Side-chain recognition between an antibody Fv and tRNA_anti-like

The target is tRNA_anti-like from Methylophilus, possibly a single domain of the protein: MMTLQHYRCGLAVGLLTLGLAGCDQAPETENARDNTRLEEQAPLETTASEIAKEYADNAVAADNKFKDRTFNVSGTIVDVNKNAINEPFVSLQGGVDATKEPQFAFIVSDREKAFKLKPGQHIKLQCKGLGDLAEAPMAGECKVLE

The starting antibody Fv is: VH: QVQLQESGPGLVKPSETLSLTCTVSGFSVSSYNLHWVRQAPGKGLEWLGVIDGEGNTLYNTPFTSRLTISVDTSKNQFSLKLSSVTAADTAVYYCARNYLFVIDHWGQGTLVTVSS VL: EIVLTQSPDFQSVTPKEKVTITCRASQSVKFFLHWYQQKPDQSPKLLIKHISALESGIPSRFSGSGSGTDFTLTINSLEAEDAATYYCQQSKSNPFTFGQGTKLEIK

This is the structural model for those sequences.
Amino acid sequence: MMTLQHYRCGLAVGLLTLGLAGCDQAPETENARDNTRLEEQAPLETTASEIAKEYADNAVAADNKFKDRTFNVSGTIVDVNKNAINEPFVSLQGGVDATKEPQFAFIVSDREKAFKLKPGQHIKLQCKGLGDLAEAPMAGECKVLE
Amino acid sequence: QVQLQESGPGLVKPSETLSLTCTVSGFSVSSYNLHWVRQAPGKGLEWLGVIDGEGNTLYNTPFTSRLTISVDTSKNQFSLKLSSVTAADTAVYYCARNYLFVIDHWGQGTLVTVSS
Amino acid sequence: EIVLTQSPDFQSVTPKEKVTITCRASQSVKFFLHWYQQKPDQSPKLLIKHISALESGIPSRFSGSGSGTDFTLTINSLEAEDAATYYCQQSKSNPFTFGQGTKLEIK
């Protein structure tokens, strides 16, 4: 059982002709912008603290799992921020220390929802991973799920 | 495929208004922040301003009195007007798309020369 | 406004060499630091976003690093096609600003 090939359905060799249990092929990890099939797989579920720990433990392994991939992440908002042109992003609690809180940028269509968020709220987002910056995980294209 | 293309007059007289249009394809102007950036011949890149899908703008400080950026969602275009131009405004003008805190796609650029 | 100062302004380089270009910000830009490549007579092209994330389709010989105010673009084993001007750019604070550029030429 290969770590990256884990997405492949190996459950029923003779049943692959029928697509056993809705199993998708392992996603191609090529250019995520060209791979419209990423969203058809069940997204990985994680928390801000879990992704932060994985990046602190082994950033290469964490990138293989999250970078350029869609996942769901939950956590408590520490800060609601914006950049120079009013693009919102949030930090979620769970970084390996307070200077390494995971950072999440929103898809443009959710900008108005993002501006209504407040520190202390628990939130669930669907995002695409961007890797990490010095053990602070980063993700973008986030949609508010709750 | 994401594309941006600048169009407009290549020659503008001093004191007049420079007017450019950016026509985009592969995305809607209403869904992205959209920039104008220029580059004087042999010089570096200079950010002019940005417009969002709701028509809100931010301009670089030296241009606030002369620059107007606007969007036409029905034509999938956005435009630049720079009034009272001088030879110092001679540059290649780029339109560009913003995505996730960074400019990710640029137009081909169009040279505008300000000369008598 | 945040001033970005690149070094060097110009460098003549030999293919297969490792090239390092630096960008220093006058104040912290956090992760809002990006690198663009502009080949002669072409538009700028995004190379690296958010300090170190390679844009899709960019060769792995390009890498970015740094934090806060000091950033580096590295080209491992330069190719002839890498002759271009390189710009850093910050999107942390209004206005967006670019470094003055670093021009690389092939010997």

All structures and binding effects described here are computational predictions, and none rests on an experimental measurement.

The first step is L:S91Y. (H: and L: mark the antibody's heavy and light chains, unprefixed residues are the target's, and each chain is numbered sequentially.) L:Ser91, in CDR-L3, forms a backbone-to-backbone hydrogen bond with Ala84. The variant underperforms the starting design in silico by a wide margin, and the start remains the working design. No reliable binding pose emerges, so the cause is uncertain, but a bulky ring may not fit where two backbones come so close.

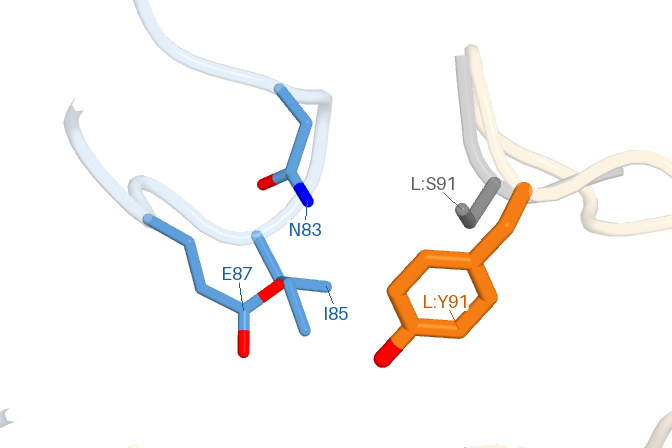
L:S91Y near Asn83, Ile85 and Glu87, with the old side chain in gray, the new one in orange and target residues in blue. Each close-up shows one of several predicted models, with close polar atoms joined by dashes; the text counts only contacts that most of the models share.

The next step, L:S91R, replaces the same serine beside Ala84 with arginine. This variant is expected to be a much weaker binder and is set aside. It too cannot be placed on the target with confidence. Tyrosine and arginine differ in chemistry but are both large, which points to a shortage of room.

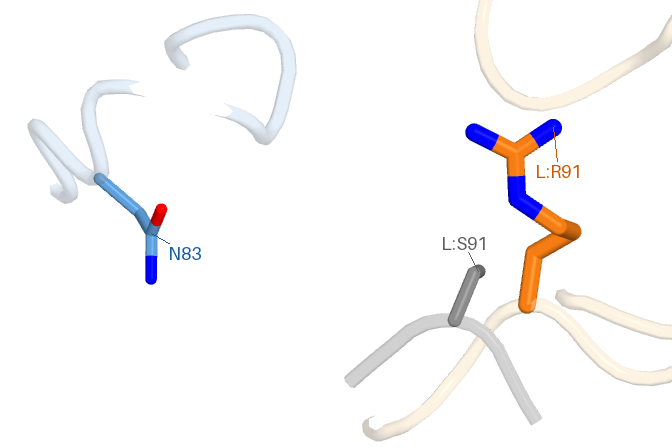
L:S91R beside Asn83.

L:F96P changes another CDR-L3 residue, a phenylalanine that rests against Ala84 and Ile85. The variant outperforms the working design in silico and takes its place. Proline keeps both contacts, while nearby L:Asn94 now touches Ala84 and hydrogen-bonds to its backbone. H:Leu100 loses contact with Gly140. The smaller residue probably lets CDR-L3 settle more comfortably around the target loop.

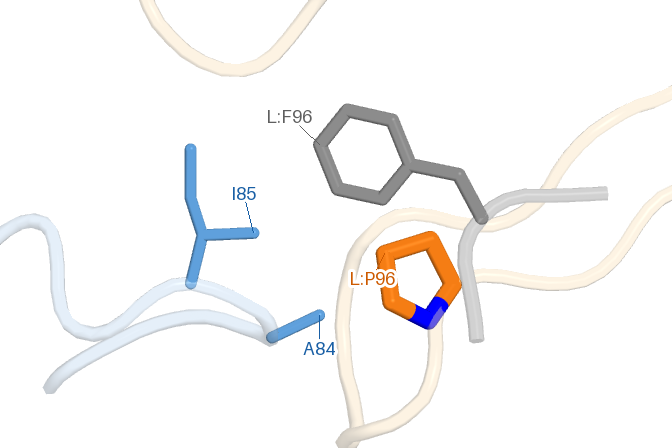
L:F96P with Ala84 and Ile85.

L:P96Y then puts tyrosine in place of that proline against Ala84 and Ile85. A weaker binder is expected, so proline stays. Tyrosine reaches both residues, but the pose shifts. The hydrogen bond from L:Asn94 disappears, as do the contacts of H:His35 with Ile85 and H:Leu100 with Leu130. Both aromatic residues trail proline here, suggesting that a large ring crowds the site.

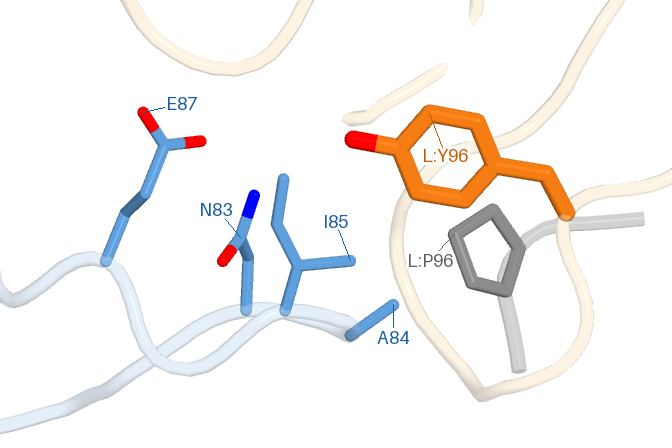
L:P96Y with Asn83, Ala84, Ile85 and Glu87.

H:F101L + L:K92S alters both chains. H:Phe101, in CDR-H3, lies against Asn83, Glu87, Phe89 and Ala105, and its backbone hydrogen-bonds to Glu87. L:Lys92, in CDR-L3, pairs its backbone with that of Ala84. In silico the variant underperforms, and it is dropped. Serine preserves the bond to Ala84, whereas leucine only grazes Asn83 and Glu87. H:Asn33 gains a hydrogen bond to Glu87. Lost aromatic packing is the likelier cause, although this step does not separate the two mutations.

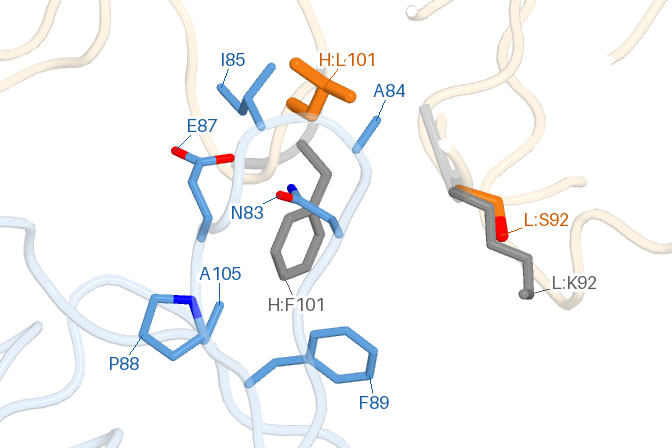
H:F101L + L:K92S among Asn83, Ala84, Glu87, Phe89 and Ala105.

In H:Y99F + L:F31V, the CDR-H3 tyrosine being replaced touches Glu141 and hydrogen-bonds to it, and the CDR-L1 phenylalanine contacts Gln103 and Leu133. The result is expected to be a weaker binder and is not kept. Lacking a hydroxyl, H:Phe99 touches Glu141 without the bond, while L:Val31 meets Leu133 and Met138. H:Asn33 and H:Leu100 gain contacts, but L:Phe32 leaves Asn83 and L:His50 leaves Met138. The missing bond, the smaller light-chain side chain or both could be responsible.

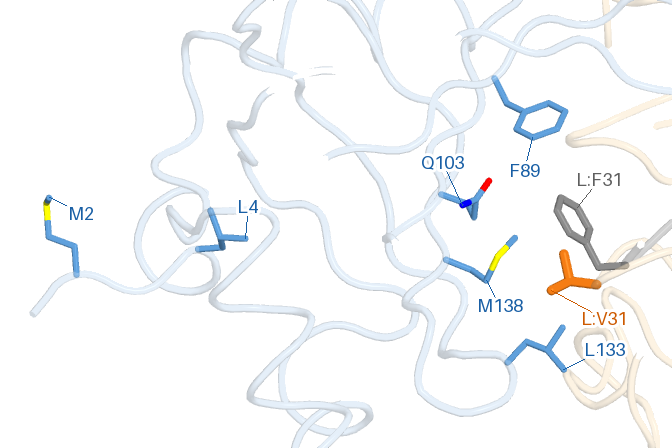
L:F31V with Phe89, Gln103, Leu133 and Met138.

H:N33Y enlarges a CDR-H1 asparagine that touches Ile85. The variant is expected to be a stronger binder, and the mutation joins L:F96P in the working design. Tyrosine retains Ile85 and also reaches Glu87 and Val108. Its broad ring appears to cover surface that the short amide leaves unused.

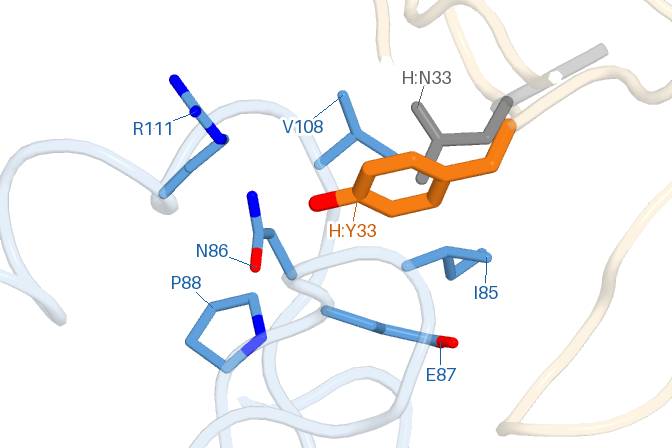
H:N33Y with Ile85, Glu87, Val108 and Arg111.

H:L100H + H:F101Y changes two neighbors in CDR-H3. The leucine contacts Leu130 and Gly140, and the phenylalanine covers Asn83, Glu87, Phe89 and Ala105. This pair underperforms severely in silico and is discarded. Histidine keeps only Leu130. Tyrosine trades Asn83 for Met138 and retains the backbone bond to Glu87. Both mutations bring polar groups into largely nonpolar packing without gaining a hydrogen bond, a plausible penalty that cannot be assigned to either alone.

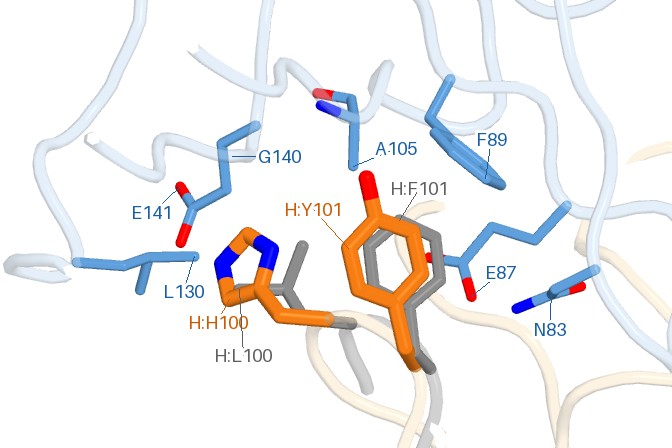
H:L100H + H:F101Y with Asn83, Glu87, Phe89, Ala105, Leu130 and Gly140.

H:D52E + H:F101Y combines the same ring substitution with a longer acid in CDR-H2, where H:Asp52 forms a salt bridge with Arg111. The expectation is a weaker binder, and neither mutation is carried forward. Glutamate finds no stable partner, though H:Tyr33 picks up a hydrogen bond to Arg111. H:Tyr101 reproduces the phenylalanine's contacts. The extra methylene may misplace the charge, but the added hydroxyl could also carry a cost.

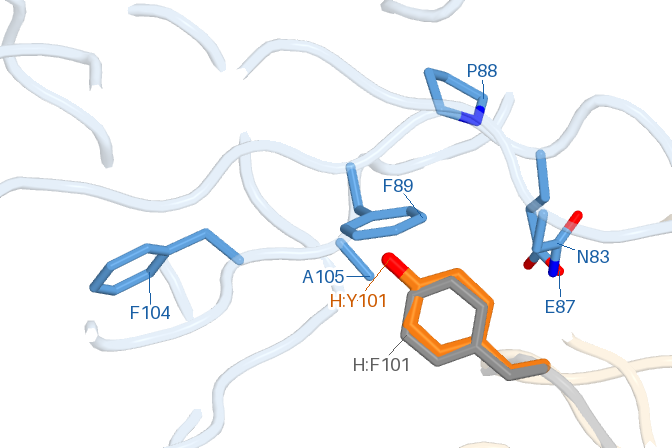
H:F101Y with Asn83, Glu87, Phe89 and Ala105.

The next step, H:N98Y, replaces a CDR-H3 asparagine that touches Ile85 and hydrogen-bonds to Glu87. It underperforms in silico, leaving the working design as it is. The tyrosine bonds to Asn83 and Glu87 and rests against Ile85 and Glu87, and H:Asp52 gains Val108. However, H:Phe101 loses both its packing and its backbone bond with Glu87, and L:Phe32 loses Asn83. The larger residue seems to make its contacts at its neighbors' expense.

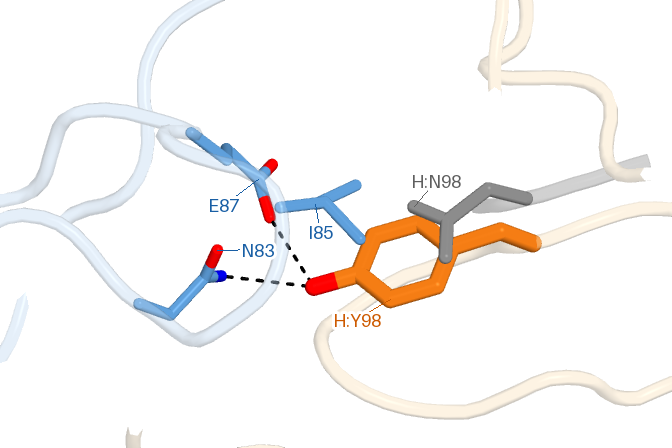
H:N98Y with Asn83, Ile85 and Glu87.

H:F101G removes the side chain that spans Asn83, Glu87, Phe89 and Ala105. The glycine variant is expected to be a weaker binder, so phenylalanine is retained. Only the backbone bond to Glu87 survives at this position, and L:Phe32 again parts from Asn83. Made alone, this mutation suggests that the ring contributes something the backbone bond cannot supply.

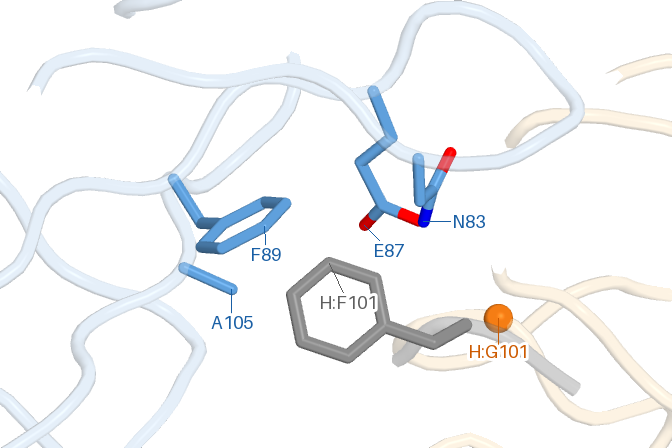
H:F101G with Asn83, Glu87, Phe89 and Ala105.

H:V50L + L:S93G changes a CDR-H2 valine that sits against Ile85 and a CDR-L3 serine that just brushes Ala84. The variant greatly underperforms in silico and is set aside. Both new residues keep those contacts, and L:Asn94 loses its bond to Ala84. The contacts hardly explain so large an effect. Crowding by leucine and added loop flexibility from glycine are both possible.

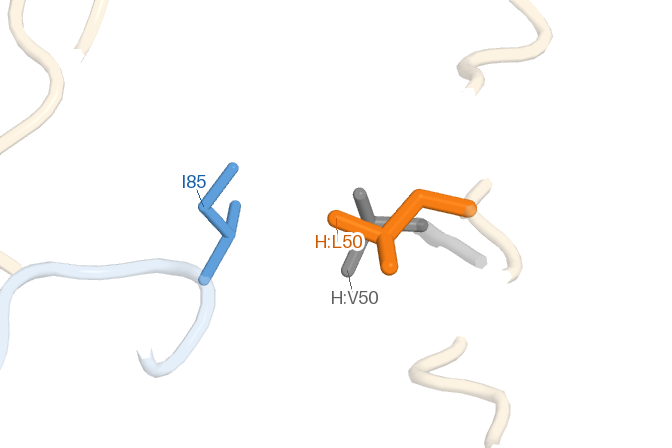
H:V50L beside Ile85.

L:P96A substitutes alanine for the proline against Ala84 and Ile85. The two designs perform about equally in silico, and proline stays. Alanine makes only a glancing contact with Ala84, L:Phe31 loses Gln103, and the L:Asn94 hydrogen bond disappears. Proline's advantage over the aromatic residues therefore probably owes more to small size than to that bond or to its own rigidity.

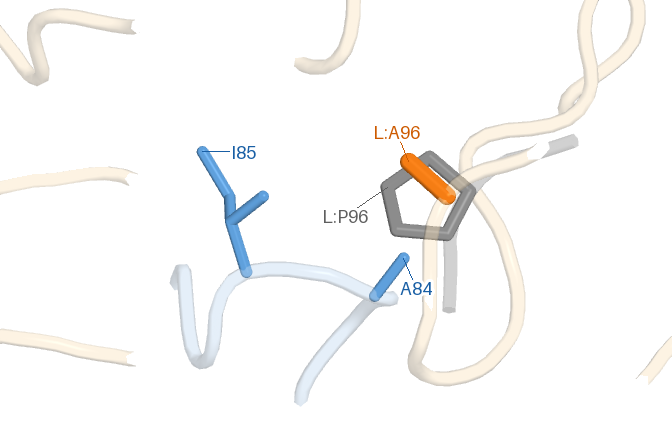
L:P96A with Ala84 and Ile85.

H:L100W places tryptophan where leucine meets Leu130 and Gly140. Predicted binding is essentially unchanged, and the working design keeps leucine. The indole holds Leu130 and exchanges Gly140 for Ala105 and Met138. H:Glu54 also no longer lies near the like-charged Glu112. The site apparently has room for a large hydrophobic group without rewarding the extra bulk.

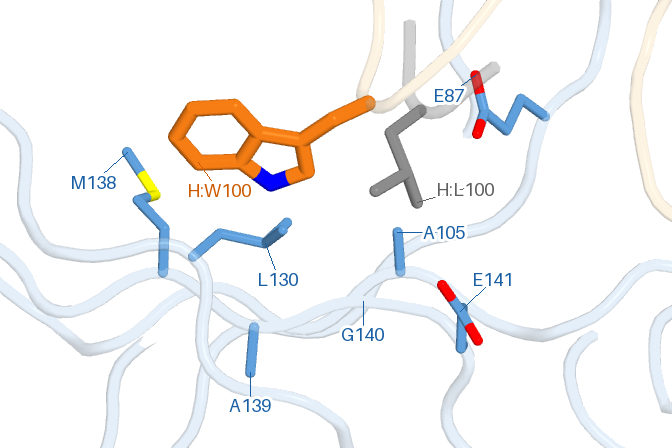
H:L100W with Ala105, Leu130, Met138 and Gly140.

H:L100I + L:S93I introduces isoleucine both for the leucine on Leu130 and Gly140 and for the serine at the edge of Ala84. This variant outperforms in silico and becomes the working design. H:Ile100 contacts Ala105 and Leu130, while L:Ile93 still only skims Ala84. Branching close to the backbone may improve the fit or steady either loop, but neither mutation is tested alone, so the gain belongs to the pair.

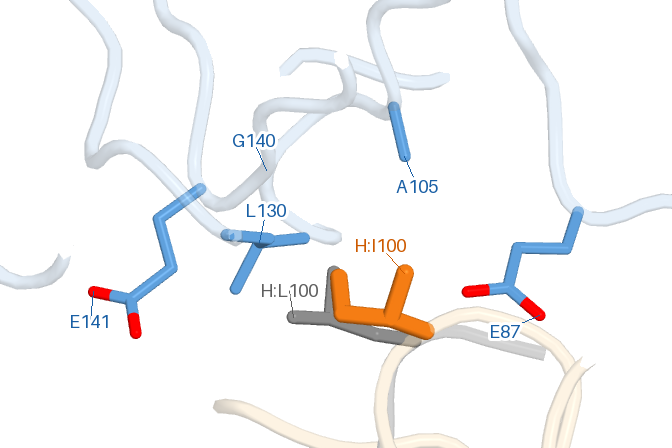
H:L100I with Ala105, Leu130 and Gly140.

H:F101G is now made in this background, where the phenylalanine touches Met138 as well as Asn83, Glu87, Phe89 and Ala105. A much weaker binder is expected, and the mutation is dropped. Glycine again keeps only the backbone bond, L:Phe32 loses Asn83, and L:Ile51 gains Leu133. The penalty is larger than before, perhaps because the ring now covers more of the target.

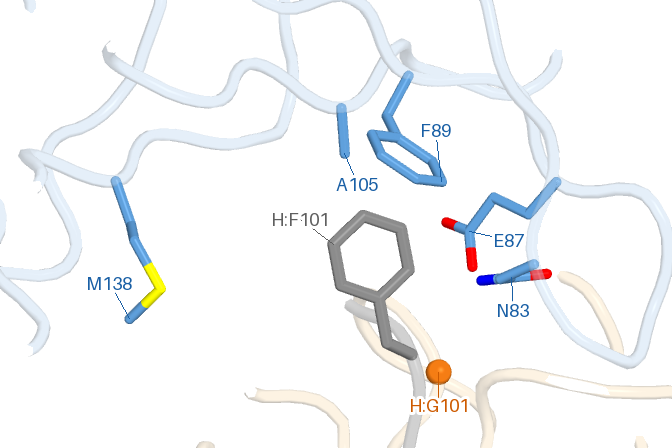
H:F101G with Asn83, Glu87, Phe89, Ala105 and Met138.

L:K92N replaces the lysine whose backbone bonds to that of Ala84. The variant neither outperforms nor underperforms appreciably in silico, so lysine remains. Asparagine makes the same bond, and H:Tyr33 gains a contact with Arg111. A backbone interaction probably asks little of this side chain, consistent with serine also preserving it.

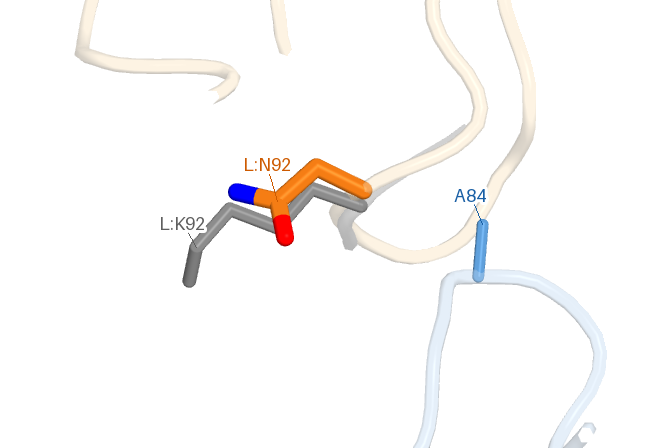
L:K92N beside Ala84.

The best design overall carries H:N33Y + H:L100I + L:S93I + L:F96P. It is expected to be a much stronger binder than the start, and its interface is predicted with confidence. Its sequence is: VH: QVQLQESGPGLVKPSETLSLTCTVSGFSVSSYYLHWVRQAPGKGLEWLGVIDGEGNTLYNTPFTSRLTISVDTSKNQFSLKLSSVTAADTAVYYCARNYIFVIDHWGQGTLVTVSS VL: EIVLTQSPDFQSVTPKEKVTITCRASQSVKFFLHWYQQKPDQSPKLLIKHISALESGIPSRFSGSGSGTDFTLTINSLEAEDAATYYCQQSKINPPTFGQGTKLEIK

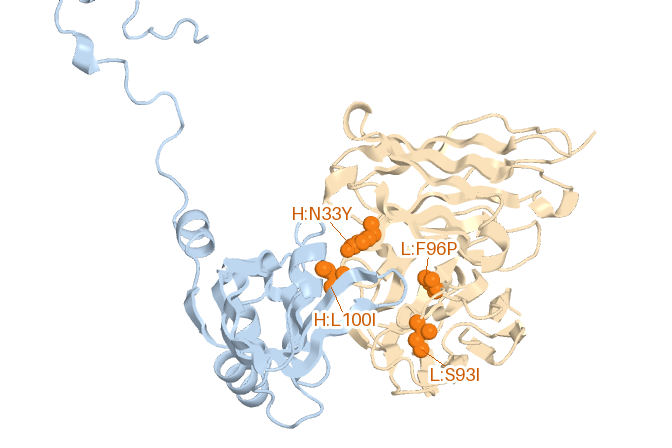
The final complex, with the target in pale blue, the antibody in pale orange and the side chains that differ from the start as orange spheres.

The predictions favor a binder that closely surrounds the target's Ala84 and Ile85 loop. The backbones of L:Ser91 and L:Lys92 hydrogen-bond to Ala84, with L:Asn94 alongside, while H:His35, H:Val50, H:Leu58 and H:Asn98 gather around Ile85. Compact residues suit this region: serine at L:91, proline or alanine at L:96, and asparagine at H:98, where it bonds to Glu87. H:33 is the exception, with room for a tyrosine that extends to Glu87 and Val108.

On the adjoining strands, the predictions favor phenylalanine at H:101 over Phe89 and Ala105, and a hydrophobic residue at H:100 against Leu130, with isoleucine doing best when paired with L:Ile93. The best design also retains the H:Tyr99 hydrogen bond to Glu141, the short acid H:Asp52, and the rings of L:Phe31 and L:Phe32, though none of these is tested alone. The clearest things to avoid are large side chains at L:91, aromatic rings at L:96, tyrosine at H:98 and loss of the H:101 ring. Paired mutations also argue, less directly, against added polarity at H:100 and H:101 and against combining leucine at H:50 with glycine at L:93.